The target is a universal stress protein from Halovivax.

Target sequence: MYEHLLVPTDGSETSTRAAEHAIALARSLDATVHALSVIEGSGQMQRDQLRNDPEAEARDAVEAVERAATAEDVPVTTTLAEGAPADAIHDRVATADADLIVMGTDNRTGVGRVLNPSVAEDVQEHSSIPVLTIPNPGE

Starting binder sequence: SRRIVIAADRGRLYAYLADGGVLELLNAFSTALRPDESEEERRRRVSRRLREAIEVLRILAEYEERERARRQ

The predicted pose of the binder on its target:
Amino acid sequence: MYEHLLVPTDGSETSTRAAEHAIALARSLDATVHALSVIEGSGQMQRDQLRNDPEAEARDAVEAVERAATAEDVPVTTTLAEGAPADAIHDRVATADADLIVMGTDNRTGVGRVLNPSVAEDVQEHSSIPVLTIPNPGE
Amino acid sequence: SRRIVIAADRGRLYAYLADGGVLELLNAFSTALRPDESEEERRRRVSRRLREAIEVLRILAEYEERERARRQ
């Protein structure tokens, strides 16, 4: 039985949809949602983008998941991490004792991007726990 | 209307949705015998993990159906 669902989120529609599915699942299973966002240094951040705040963006992303989970009476934690996203995900699996990762994909066929193509591939290839991928709805 | 297609390789399960989307549960279980695990213990573990994975996909397929209906 799954009890701790790790939900990486970057605030995108794709990751938000994945979080909504994780919350629905956690409610049915009496599980806890662990929202994780990674504060990344991007090329934009290295070049000083006006009004761009990666820590605030990451915080907003996990707080959105927290609000949605709380509205459904689902226990939730939020975590911000720095560094490489795949490493942060694997580290949080250990610290939260997670038993399922829930991620979104950018296409309906099940193969495609999740948050970032290289992150999704790394998580899927190297995960010691199940990974649930949530499709992007068609038109 | 909904179908779950279970792939026996490497613990992968799929649920095909009415709109053509695919819910995919990767790495749901291993069929390999673990150190200090008997064949009977392995069979129980694999059976349990499979039932758990099917339940996850069933819950989410029902959720997807409700969400699609709400949008219409």

All structures and outcomes here come from prediction, and none has been measured.

## Variant 1: E24->L

E24, on the binder's third strand, makes backbone hydrogen bonds with target T133. The E24->L variant's predicted affinity rises far above that of the starting design, and it becomes the parent sequence.

The binder settles into a new position, with L24 against target P130 and L132. Binder L23 takes over the backbone pairing with T133, and binder R12 gains a salt bridge to target E125, while hydrogen bonds to target R108 are lost. The strand seems to slide by one residue, placing a nonpolar side chain on a patch that would poorly suit a charge.

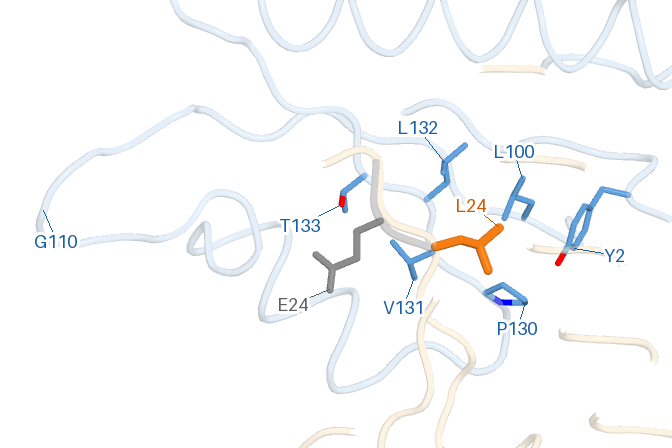
E24->L near target P130, L132 and T133, with the old side chain gray, the new one orange and target residues blue. In every panel, a dashed line is a polar contact in that particular model; the text follows the consensus of the predictions, so the two can differ.

## Variant 2: L23->V and L25->Y

Binder L23 pairs through its backbone with target T133, and binder L25 does so with V131 while touching Q124. Following L23->V and L25->Y, the complex shows improved predicted binding, and both substitutions enter the parent sequence.

The backbone pairings survive, and Y25 lies against Q124, V131 and T133. Binder N27 trades a hydrogen bond to target S127 for bonds to Q124. The broad ring probably covers the target strand better, and valine favors strands, but their contributions are not separated here.

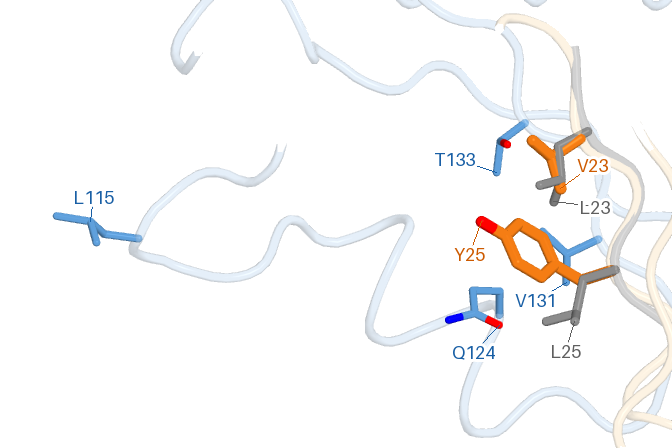
L23->V and L25->Y beside target Q124, V131 and T133.

## Variant 3: V22->E and L24->W

Binder V22, in the loop before the strand, rests on target L132 and I134, and L24 also touches L132. The variant with V22->E and L24->W is predicted to bind less tightly than the parent, which is retained.

The binder moves: E22 forms a salt bridge with target R108, W24 reaches P135 and P137, and the backbone pairings at binder positions 23 and 25 disappear. Charge, bulk or both may drive the strand off the nonpolar patch.

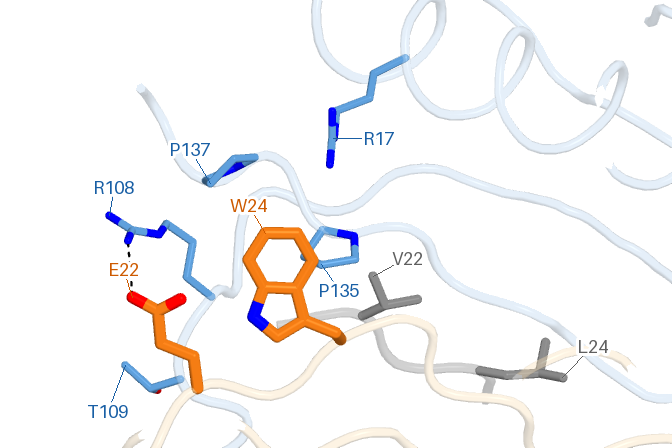
V22->E and L24->W near target R108, P135 and P137, with the old binder laid onto the new pose.

## Variant 4: V23->P and Y25->R

Binder V23 and Y25 provide the backbone pairings with target T133 and V131. According to the model, V23->P with Y25->R likely diminishes binding, so neither is kept.

The strand realigns, with R25 now pairing with T133 and P23 making only marginal contact. Proline has no amide hydrogen to donate, a plausible reason for the slip, though the tyrosine ring is lost as well.

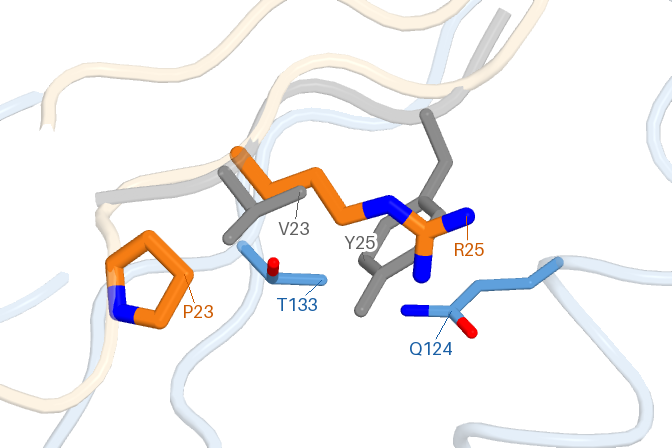
V23->P and Y25->R near target Q124 and T133, with the old binder laid onto the new pose.

## Variant 5: V23->L and L60->A

Binder V23 pairs with target T133, while L60, on the binder's helix, sits against target H21 and L132. After V23->L and L60->A, the binder is expected to hold the target more loosely, and the parent stands.

L23 preserves the pairing, but A60 only grazes H21 and no longer reaches L132. Lost nonpolar packing is a reasonable explanation, although the return to leucine at 23 may contribute.

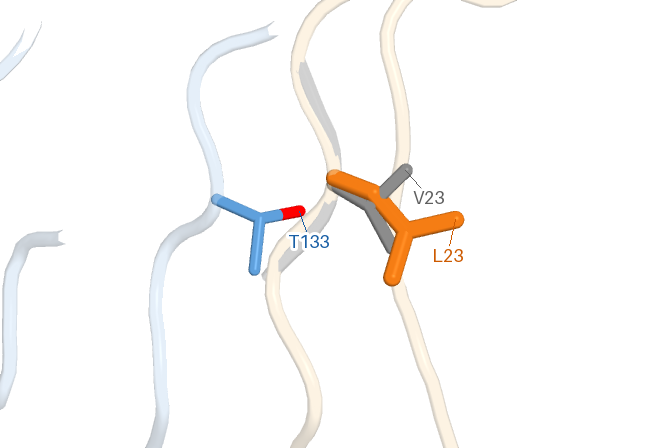
V23->L beside target T133.

## Variant 6: V22->A and L60->N

Binder V22 and L60 both touch target L132, with V22 also on I134 and L60 on H21. Together, V22->A and L60->N weaken predicted binding and are discarded.

A22 makes little contact. N60 hydrogen bonds to target H21, but binder E64 loses its own bond to that residue, and binder V56 leaves L132. Exchanging one polar contact for another apparently cannot offset the thinner cover over L132.

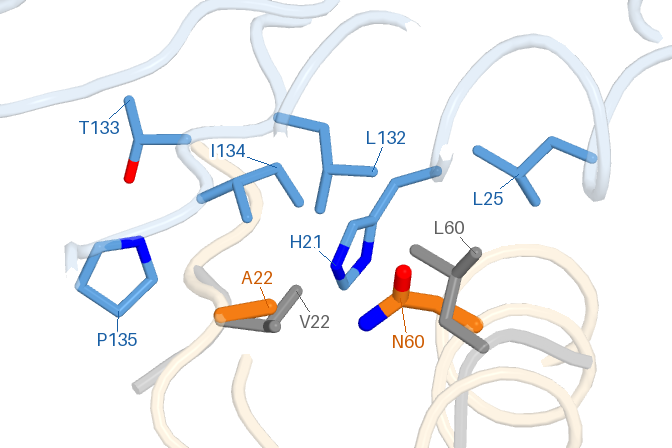
V22->A and L60->N near target H21, L132 and I134.

## Variant 7: V56->E and L60->Y

Binder V56 nestles against target Y2, L25 and L132, one helical turn from L60. With V56->E and L60->Y, predicted affinity sinks far below that of the parent, which is unchanged.

The model cannot place this variant reliably, so its contacts are unknown. A charge among nonpolar residues and a large ring in a leucine's space could each be disruptive.

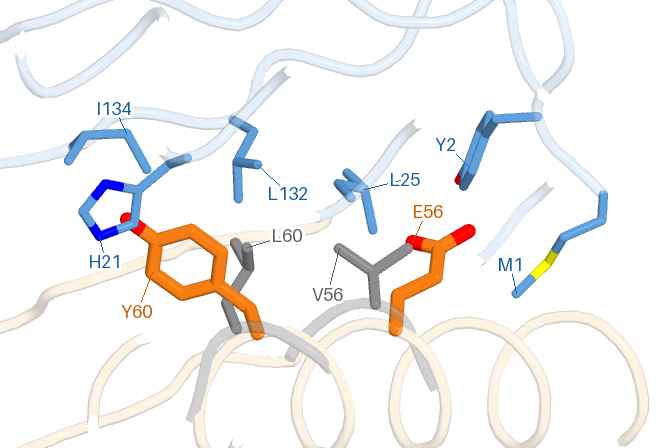
V56->E and L60->Y near target Y2, H21, L25 and L132, with the variant laid onto the earlier design's pose.

## Variant 8: Y25->M and N27->R

Binder Y25 covers target Q124, V131 and T133, and N27, in the following loop, hydrogen bonds to Q124. Following Y25->M and N27->R, the modelled complex shows impaired binding, and the pair is dropped.

The binder shifts. M25 keeps the backbone pairing but packs only against Q124, R27 lies on target I129, and binder A28 leaves S128 and I129. Losing the ring, the asparagine's hydrogen bonds or both probably accounts for the decline.

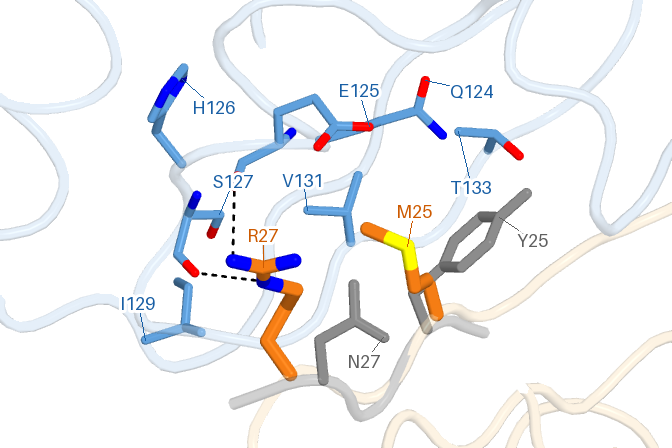
Y25->M and N27->R near target Q124, I129, V131 and T133.

## Variant 9: Y25->H and L26->E

Binder Y25 lies across the target strand at V131, and L26 rests on target P130. The variant with Y25->H and L26->E is predicted to bind far less tightly, leaving the parent in place.

The strand changes register, with E26 hydrogen bonding to target Q124 and T133 and H25 moving to target H21 and I134. Binder V22 and V23 lose their usual contacts. The more polar side chains may find new partners at the expense of the nonpolar fit.

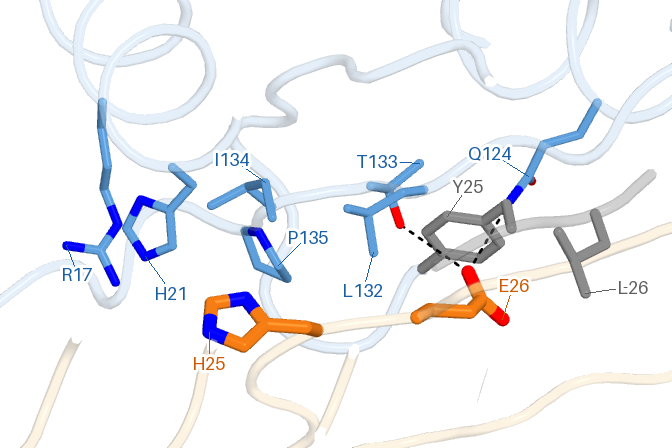
Y25->H and L26->E near target H21, Q124, T133 and I134, with the old binder laid onto the new pose.

## Variant 10: Y63->F

Y63, on the binder's helix, leans against E20, H21 and A24 of a target helix. In the model, Y63->F likely has little effect on binding, and the parent keeps tyrosine.

F63 touches the same residues, suggesting that the hydroxyl is dispensable.

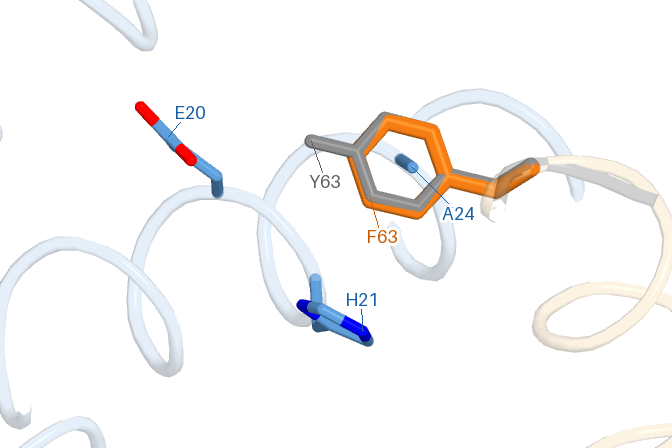
Y63->F against target E20, H21 and A24.

## Variant 11: L24->E and L60->S

Binder L24 and L60 meet target L132 from the strand and the helix, respectively. After L24->E and L60->S, the binder is expected to hold on far more loosely, and neither is adopted.

The binder is displaced, leaving E24 only near target P135, while S60 hydrogen bonds to H21. Binder V22 and V23 lose their contacts too. The result mirrors variant 1, consistent with a need for nonpolar packing at 24, though serine may add to the loss.

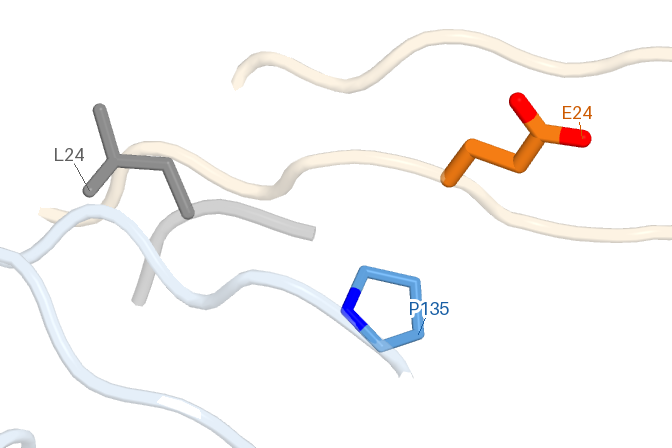
L24->E near target P135, with the old binder laid onto the new pose.

## Variant 12: Y25->V and E64->R

Binder Y25 spans target Q124, V131 and T133, while E64, on the helix, touches and hydrogen bonds to target H21. Y25->V with E64->R weakens predicted binding, so the parent is retained.

R64 keeps both kinds of contact with H21. V25 still pairs with V131 but packs only against Q124, and binder N27 loses its bond to the Q124 side chain. The contacts point toward position 25, without excluding a cost from reversing the charge at 64.

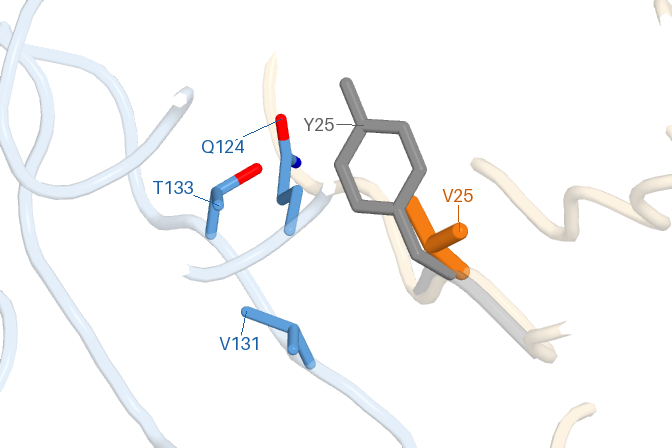
Y25->V beside target Q124, V131 and T133.

## Variant 13: Y25->R

Here binder Y25, with its contacts to target Q124, V131 and T133, is replaced alone. The Y25->R variant's predicted affinity falls below the parent's, and tyrosine stays.

R25 keeps the backbone pairing and gains a salt bridge to target E125, yet no longer packs on V131 or T133. Contacts made by binder N27 and A28 also recede. This isolated change suggests that the ring's coverage is worth more than another charge pair.

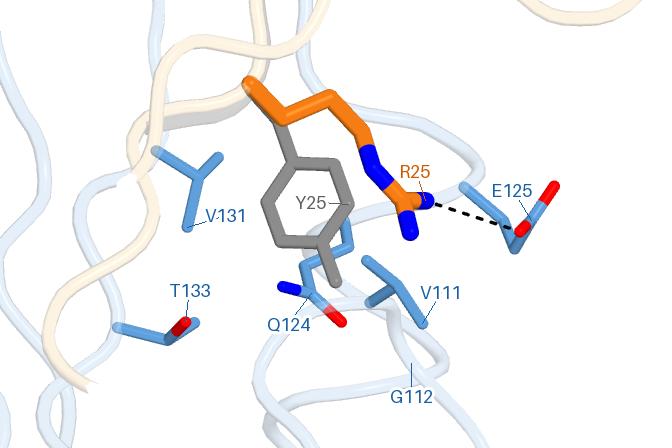
Y25->R near target Q124, E125, V131 and T133.

## Variant 14: L24->A

Binder L24 sits against target L132. Following L24->A, the complex shows severely impaired predicted binding, and leucine is kept.

A24 only skims the target, the binder moves, and binder V22 and V23 lose their packing and backbone pairing, respectively. Since alanine adds no charge, the absence of charge is evidently not enough. Leucine's size and shape probably hold the strand in register.

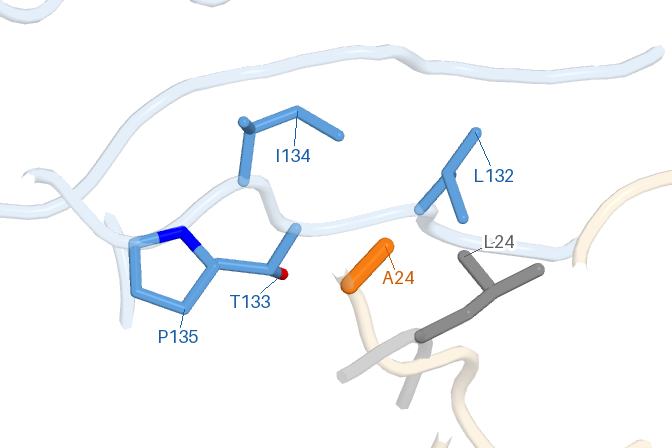
L24->A near target L132 to P135, with the old binder laid onto the new pose.

## Variant 15: R12->D and L57->Y

R12, on the binder's second strand, forms a salt bridge with target E125, while L57, on the helix, just brushes target L132. The variant with R12->D and L57->Y is predicted to bind far less tightly and is set aside.

Neither new residue makes lasting contact with the target. Aspartate removes the salt bridge and may repel E125, while tyrosine could disturb the binder's own packing. Their effects cannot be separated.

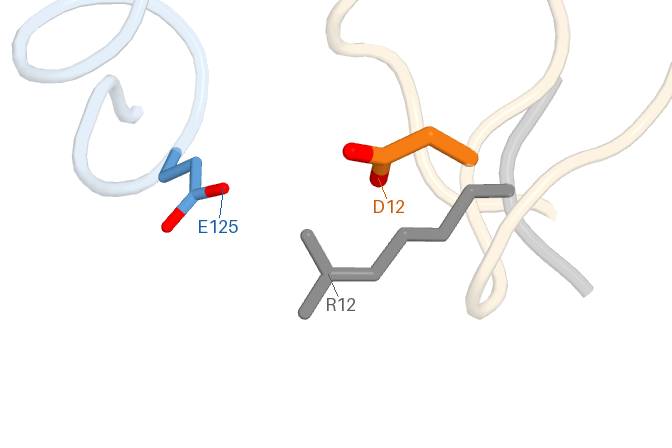
R12->D near target E125.

## Variant 16: G21->H

G21, in a binder loop, makes only glancing contact with target T133 and P135. The model indicates that G21->H likely leaves binding about the same, so the parent keeps glycine.

The new histidine rests on P135. This peripheral position seems to have room for a side chain but gains little from it.

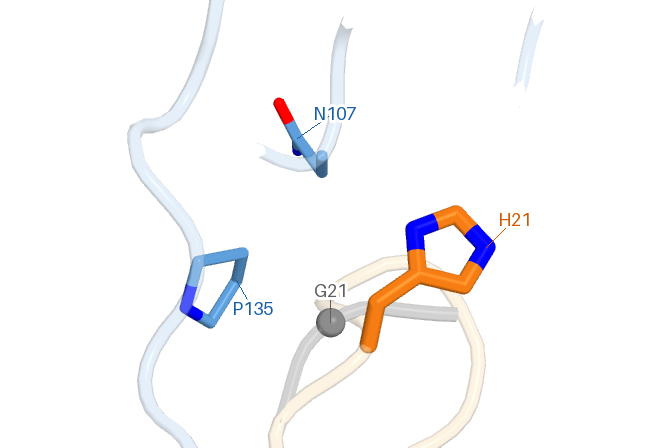
G21->H near target N107 and P135.

## Variant 17: Y63->T

The ring of binder Y63 lies along target E20, H21 and A24. After Y63->T, the binder is expected to hold the target more loosely, and the substitution is rejected.

T63 reaches only A24, and binder E67 comes close to the like charge of target E20. Given that phenylalanine is tolerated, the loss probably reflects the missing ring.

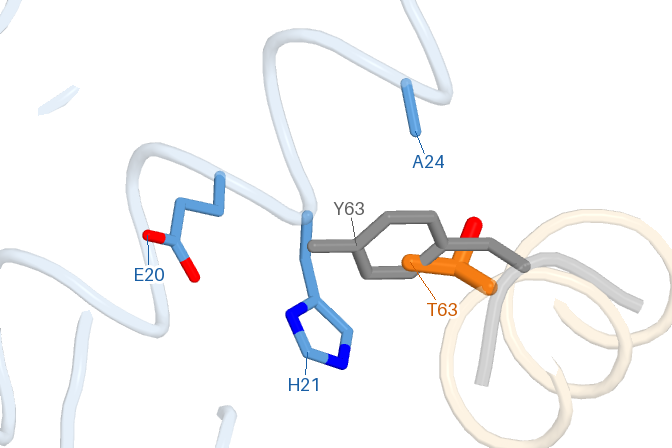
Y63->T beside target E20, H21 and A24.

## Variant 18: L26->V and E64->T

Binder L26 touches target P130, and E64 hydrogen bonds to target H21. L26->V with E64->T weakens predicted binding, and the parent is unchanged.

T64 has no persistent partner, and the strand slips so that V26 pairs with target T133 in place of binder V23. As in variant 9, replacing L26 accompanies a change of register, hinting that it anchors the strand, though neither variant tests it alone.

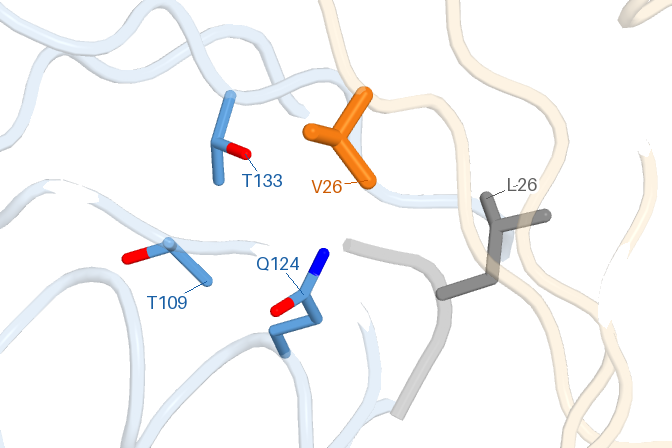
L26->V near target Q124 and T133, with the old binder laid onto the new pose.

## Variant 19: V22->A and E64->Y

Binder V22 rests on target L132 and I134, and E64 engages target H21. With V22->A and E64->Y, predicted affinity drops below the parent's, and neither is carried forward.

Y64 preserves the hydrogen bond and packing with H21, whereas A22 scarcely reaches the target and binder V56 leaves L132. Both losses also appear in variant 6, making reduced nonpolar contact a plausible, though unisolated, cause.

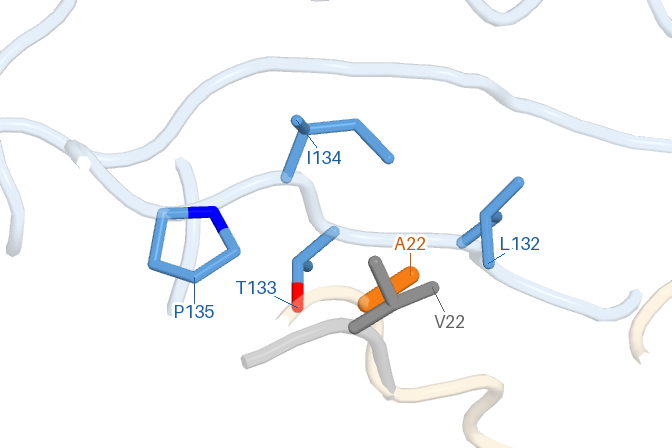
V22->A near target L132 and I134.

## What the predictions favor

The best design is variant 2, which carries L23->V, E24->L and L25->Y and is predicted to bind far better than the starting design.

Final binder sequence: SRRIVIAADRGRLYAYLADGGVVLYLNAFSTALRPDESEEERRRRVSRRLREAIEVLRILAEYEERERARRQ

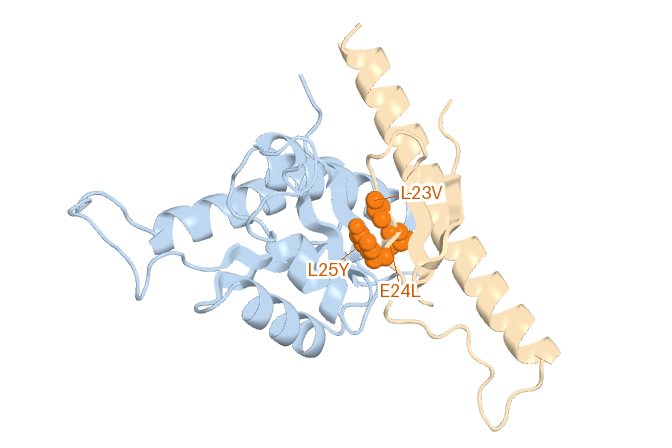
The final complex, with the target pale blue, the binder pale orange and side chains that differ from the start shown as orange spheres.

The predictions favor a binder strand whose positions 23 and 25 pair with target T133 and V131, together with nonpolar cover over target L132. The clearest preferences are leucine at binder position 24 and tyrosine at 25. On the binder's helix, position 63 favors an aromatic ring against target E20, H21 and A24, with tyrosine and phenylalanine about equal.

Paired substitutions give less certain support for keeping binder V22, L26, V56 and L60 as nonpolar contacts, R12 opposite target E125, N27 beside target Q124 and E64 beside target H21. Binder position 21 accepts either glycine or histidine.

The changes to avoid are those that shrink, greatly enlarge or charge the side chains around target L132, remove the rings at binder positions 25 and 63, or put proline in the pairing strand. In these predictions, new salt bridges and hydrogen bonds do not make up for lost packing or a strand out of register.